User: The target is the DUF721 domain-containing protein from Dissulfuribacter thermophilus.

Target sequence: MTERRPGWSRNFSQAIIWKKWSEVVGEPVSHNAWPERIVGTELLIVRVSDAVWMQQLFLERFKILQQLNSHLPPEAKLKEIRFIQGDVKELKARSKDKRDSYRPNYDNVPEELKERAKVLVSGVRDPELRQRLERVYLAYKLRMLKLNQAKYS

Starting minibinder: MFDDWERDFEEAKKLLKEIIKKAKKLAKKGKKGGKEARKEAKRLLKEAKFVLSFLKSMFEELKKEEQ

All structures and binding effects here are predictions, not measurements, and may be mistaken. What does R7Y do in the first trial?

Expert: R7, in the binder's first helix, has no lasting target contact. The mutation is predicted to boost binding, making this the working design. The pose shifts and Y7 meets the target's loop residue Y102, so aromatic packing probably helps.

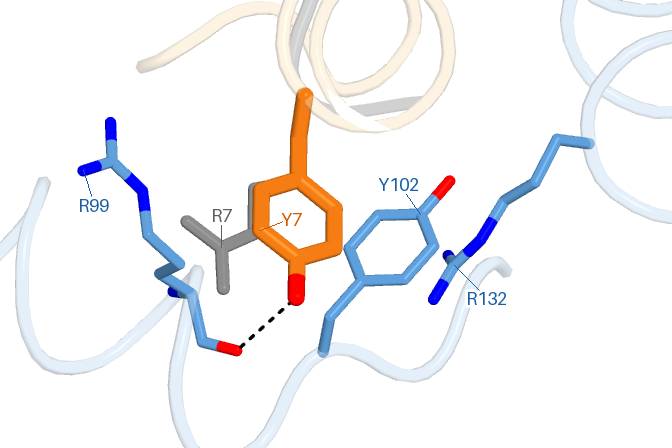
R7Y near target R99, Y102 and R132, with the old side chain gray, the new one orange and target residues blue. In every panel, a dashed line is a polar contact in that particular model; the text goes by what most predictions agree on, which may be fewer bonds.

User: What about E11R/F59L?

Expert: Binder E11 lies against target R132, near the like-charged E128; F59, in the second helix, touches target W8. Predicted affinity holds level, so the working design stays. R11 forms a salt bridge with E128 but sits near R132, perhaps trading one repulsion for another. L59 loses W8.

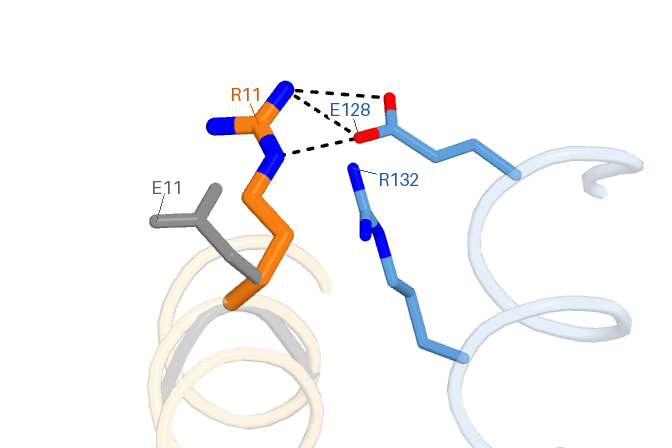
E11R with target E128 and R132.

User: And E47A?

Expert: E47, in the second helix, touches target V124 and engages R125 through a salt bridge and a hydrogen bond to its backbone. Predicted affinity falls sharply, and the mutation is dropped. No reliable pose emerges, suggesting that the carboxylate anchors the binder on this loop.

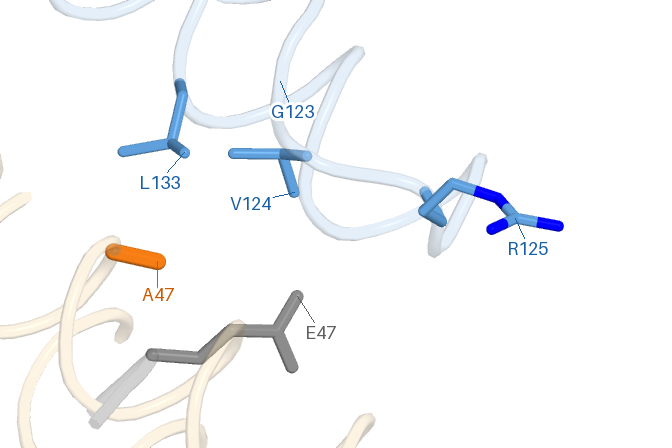
E47A with target G123, V124, R125 and L133.

User: How does E11K fare?

Expert: E11 sits beside target R132 and E128. Predicted binding is essentially unchanged, and E11 stays. K11 still touches R132 but gains no salt bridge, while the pose shifts and binder Y7 leaves Y102. Charge here seems to matter little.

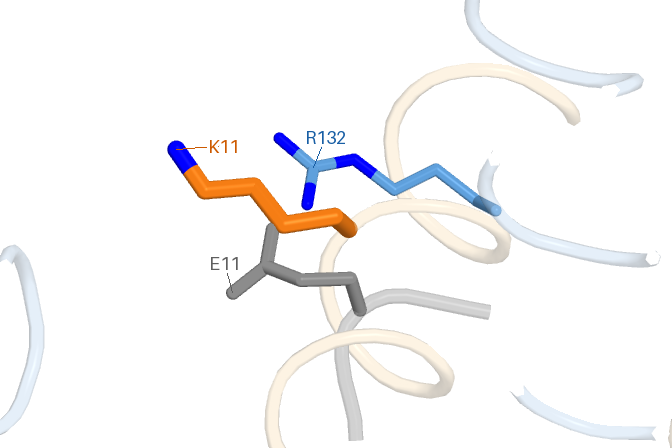
E11K with target R132.

User: What happens with V51N/L62I?

Expert: Binder V51 contacts target L129 and L133. L62 contacts target Y140 and R143, also hydrogen-bonding to R143 through its backbone. The pair is computed to be unfavorable and is discarded. N51 loses L129, I62 loses the hydrogen bond, and binder E47 releases R125. A polar amide may suit the leucine patch poorly, though either mutation could be responsible.

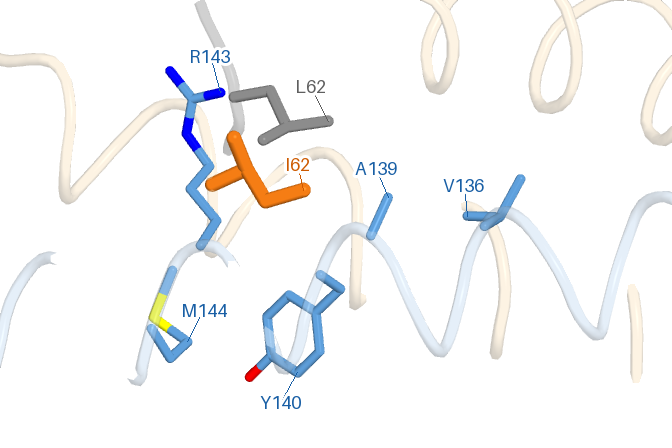
L62I with target V136, A139, Y140, R143 and M144.

User: And D4N/F9V?

Expert: In the first helix, D4 pairs with target K98 and touches Y102, while F9 meets target V136. Predicted affinity falls, so neither is kept. V9 retains V136, but N4 only grazes target K19, and binder Y7 leaves Y102. Losing the salt bridge or the phenyl ring's bulk could explain it.

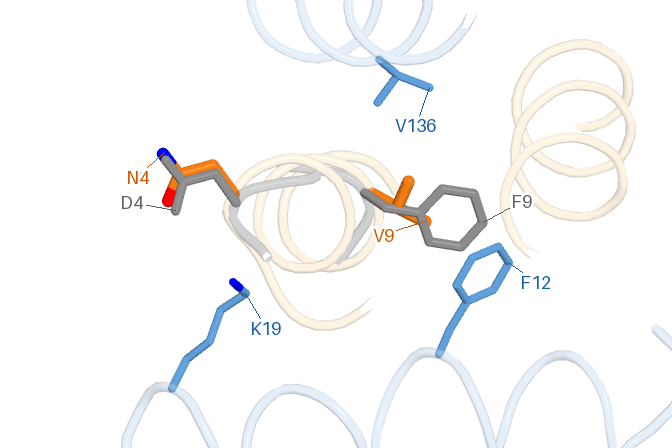
D4N/F9V with target F12, K19 and V136.

User: What does D8E/E47D do?

Expert: Binder D8 touches target Y102 and forms salt bridges with R132 and R135; E47 holds the target's V124 and R125. This pair is predicted to boost binding and joins the working design. In a shifted pose, E8 keeps its bridges, hydrogen-bonds to Y106 and reaches V136 and A139. D47 gives up the loop contacts for L129. The longer reach of E8 is a plausible cause, but its effect is not isolated.

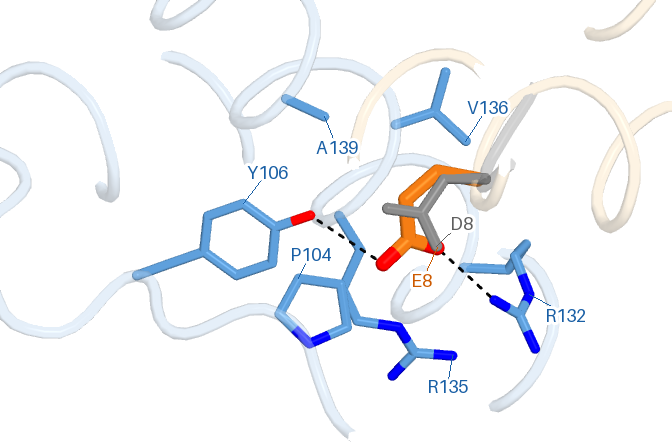
D8E with target P104, Y106, R132, R135, V136 and A139.

User: What about M1S/I19R?

Expert: The binder's terminal M1 brushes target W8, and I19, in the first helix, rests on target L129. Predicted affinity rises, and both mutations carry forward. R19 keeps L129 and adds salt bridges to D126 and E128, while binder D47 picks up V124 and the R125 backbone. S1 only skims R143 and K146, so charge pairing by R19 is the likelier, though unproven, explanation.

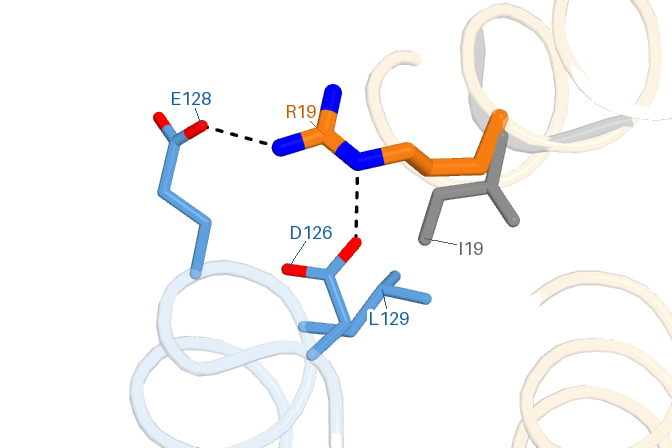
I19R with target D126, E128 and L129.

User: How does W5F/E65A compare?

Expert: Binder W5 covers target V136, A139 and Y140. E65, late in the second helix, touches target M144 and L147 and pairs with K151. The computed effect is neutral, leaving the working design as it is. F5 covers the same patch, while A65 retains only M144, so that peripheral salt bridge may be dispensable.

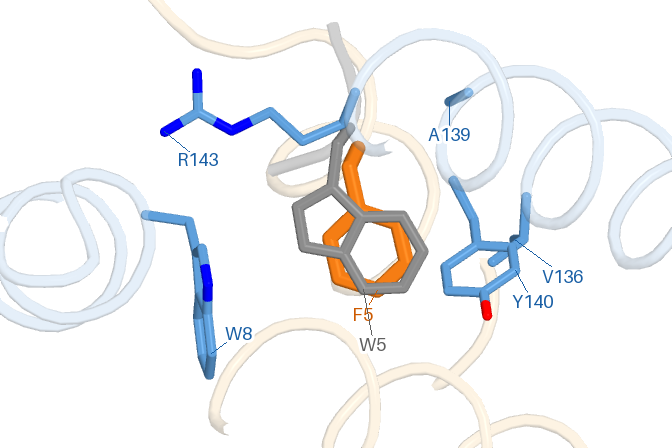
W5F with target W8, V136, A139, Y140 and R143.

User: And W5F/R43N?

Expert: W5 occupies that same patch, and R43, in the second helix, lies against the like-charged target R125. Predicted affinity is about the same, and neither is adopted. F5 and N43 keep those contacts. The arginine pairing disappears, but binder K46 now approaches R125, possibly offsetting any relief.

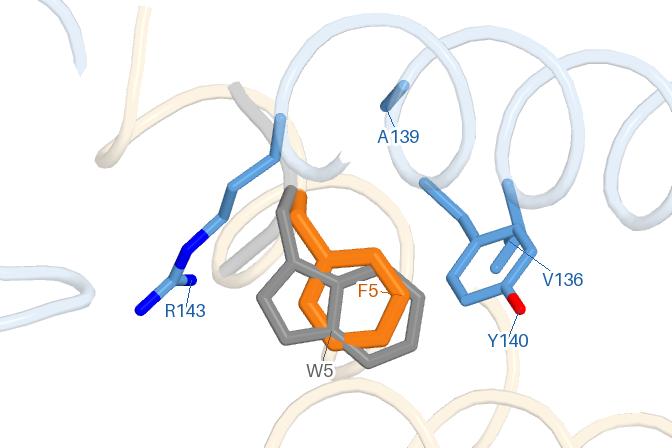
W5F with target V136, A139, Y140 and R143.

User: What comes of E6Q/D47N?

Expert: Binder E6 has no consistent partner. D47 touches target V124 and R125 and hydrogen-bonds to the backbone of R125 and D126. The mutations are predicted to diminish binding and are set aside. Q6 reaches target F12, but N47 merely grazes G123 and R125. A neutral amide probably holds backbone NH groups less well than a carboxylate does, although Q6 may contribute.

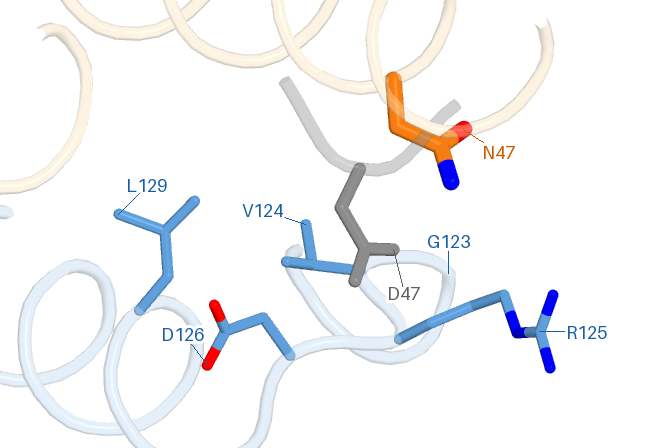
D47N with target G123, V124, R125, D126 and L129.

User: What about D47Y?

Expert: D47 grips the backbone of target R125 and D126. Tyrosine is computed to be unfavorable, so aspartate remains. Y47 touches V124 and R125 without the hydrogen bonds, and binder R19, V51 and F54 lose hydrophobic contacts. Bulk apparently cannot replace the acid.

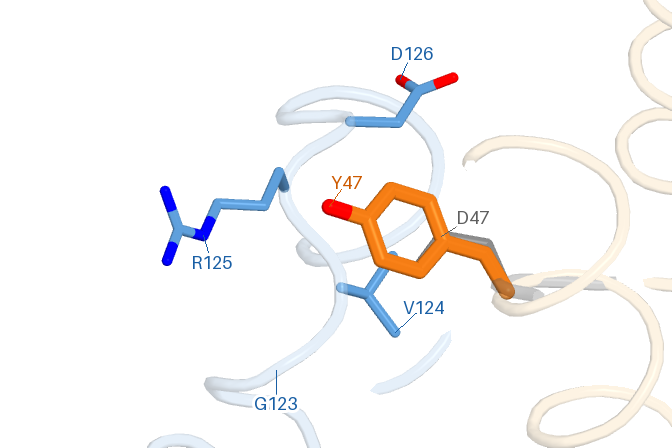
D47Y with target G123, V124, R125 and D126.

User: How does E11K do in the current working design?

Expert: E11 now touches only target R132. Predicted affinity is unmoved, and E11 is retained. K11 makes the same contact, which probably depends on the side chain's stem more than its charge.

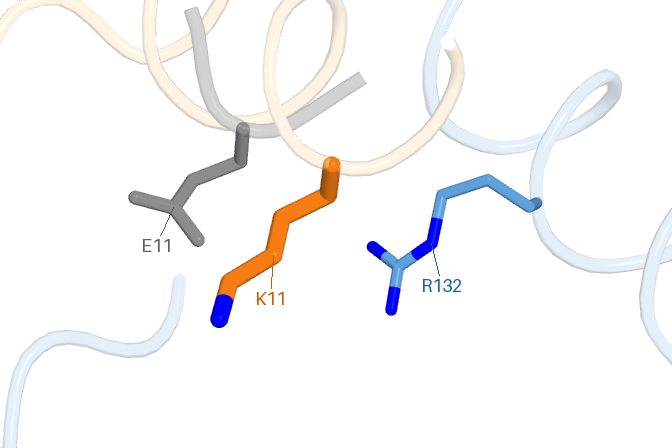
E11K with target R132.

User: And W5F/F59Y?

Expert: W5 lies on target V136, A139 and Y140, while binder F59 now has no regular partner. The pair is computed to be neutral and is not kept. F5 preserves the patch and Y59 finds no stable contact, suggesting that either aromatic serves at position 5.

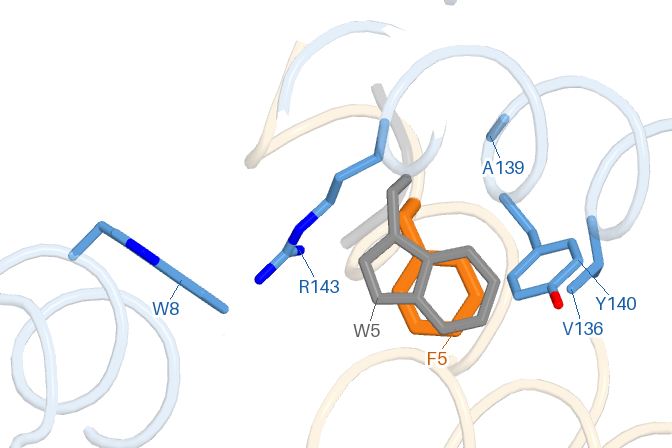
W5F with target W8, V136, A139, Y140 and R143.

User: What does L15E/R19E do?

Expert: In the first helix, L15 contacts target E128 and L129, and R19 touches L129 and bridges to D126 and E128. Predicted affinity falls, and the working design stands. E15 pairs with R132 but leaves L129, while E19 loses the bridges and faces the like-charged D126. Repulsion and lost hydrophobic packing may both contribute.

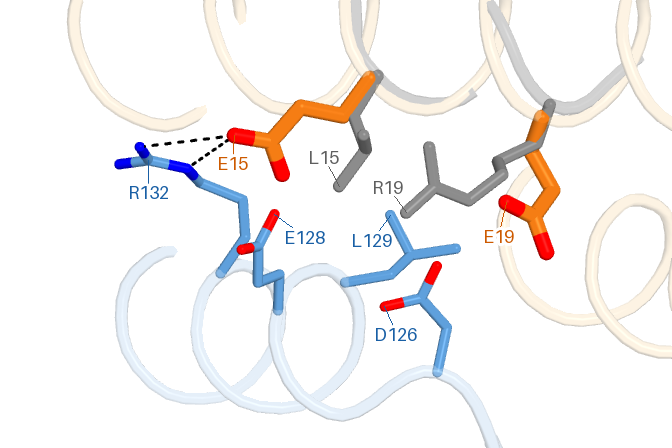
L15E/R19E with target D126, E128, L129 and R132.

User: What about R43N alone?

Expert: R43 sits against target R125. No real change in binding is predicted, so R43 stays. N43 keeps the contact without the positive charge, implying that the arginine pairing costs little.

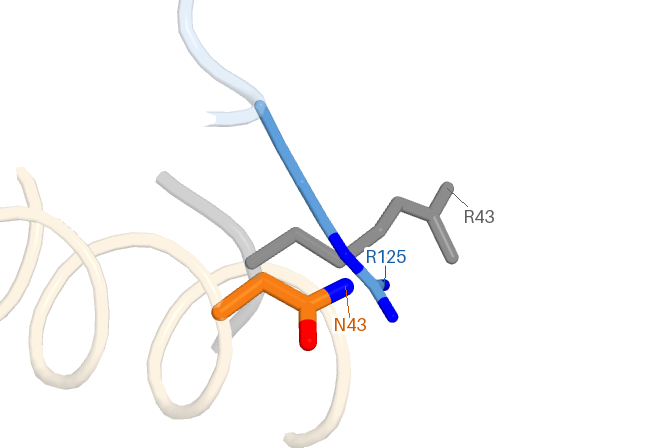
R43N with target R125.

User: And E6D/M58F?

Expert: E6 lacks a steady partner, and M58, in the second helix, nestles against target V136, Y137 and Y140. Predicted affinity stays level, and neither carries forward. D6 pairs with R143 and F58 keeps the same neighbors, but binder V51 loses V124 and F54 loses Y137. Gains and losses may cancel.

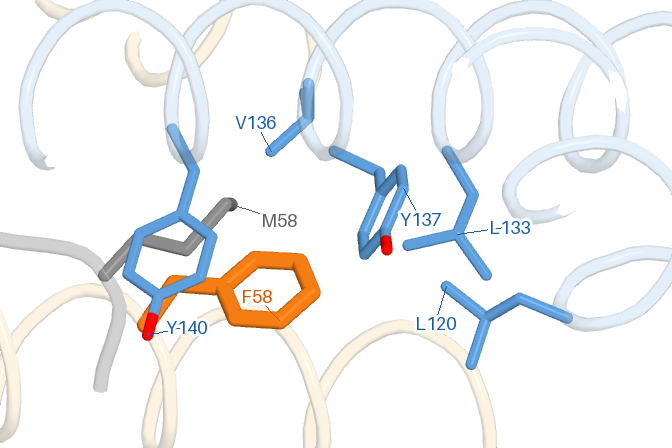
M58F with target L120, L133, V136, Y137 and Y140.

User: How does E6M/L62V fare?

Expert: E6 is again unengaged, while binder L62 spans target Y140, R143 and M144. The pair is predicted to diminish binding and is dropped. M6 touches target F12, but V62 reaches only Y140. Valine may be too short and less suited to a helix, though M6 could share responsibility.

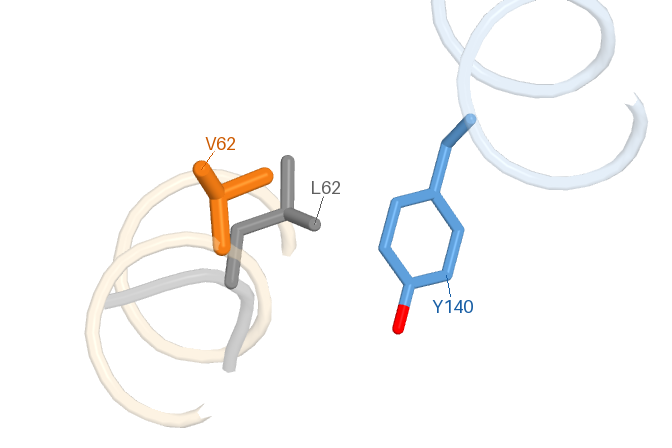
L62V with target Y140.

User: Which design is best overall, and what does this target want?

Expert: The best combines M1S/R7Y/D8E/I19R/E47D. Its predicted affinity is far above the starting design's, and its interface is modelled with confidence.

Final sequence: SFDDWEYEFEEAKKLLKERIKKAKKLAKKGKKGGKEARKEAKRLLKDAKFVLSFLKSMFEELKKEEQ

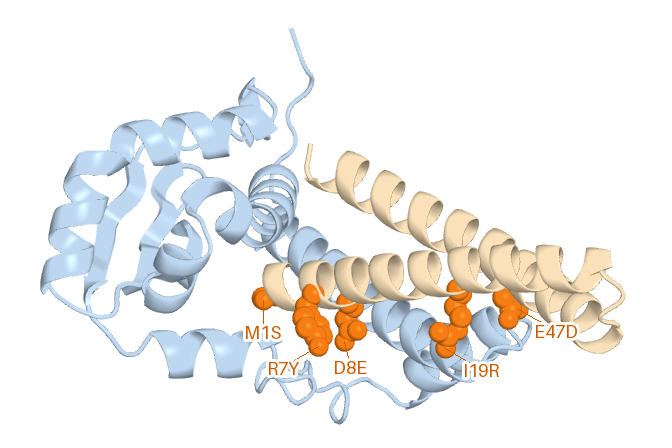
The whole final complex, with the target pale blue, the binder pale orange and side chains that differ from the start as orange spheres.

The predictions favor a hydrophobic core bordered by well-placed charges. Binder W5, L15, F50, V51, F54, L55, M58 and L62 cover the target's nonpolar surface from L120 to M144, though many of these are never varied. Phenylalanine appears tolerated at 5 and 58.

Around that core, the clearest preferences are an acid at binder position 47, holding the backbone of the target's R125 loop, and tyrosine at 7 against target Y102. Glutamate at 8, reaching target Y106, R132 and R135, and arginine at 19, facing target D126 and E128, are also favored, each on evidence from paired mutations. Binder positions 11, 43, 59 and 65 look permissive.

Above all, the predictions argue against removing the acid at 47. More tentatively, they disfavor acids at 15 and 19, a polar residue at 51, a beta-branched one at 62, and the D4N/F9V combination.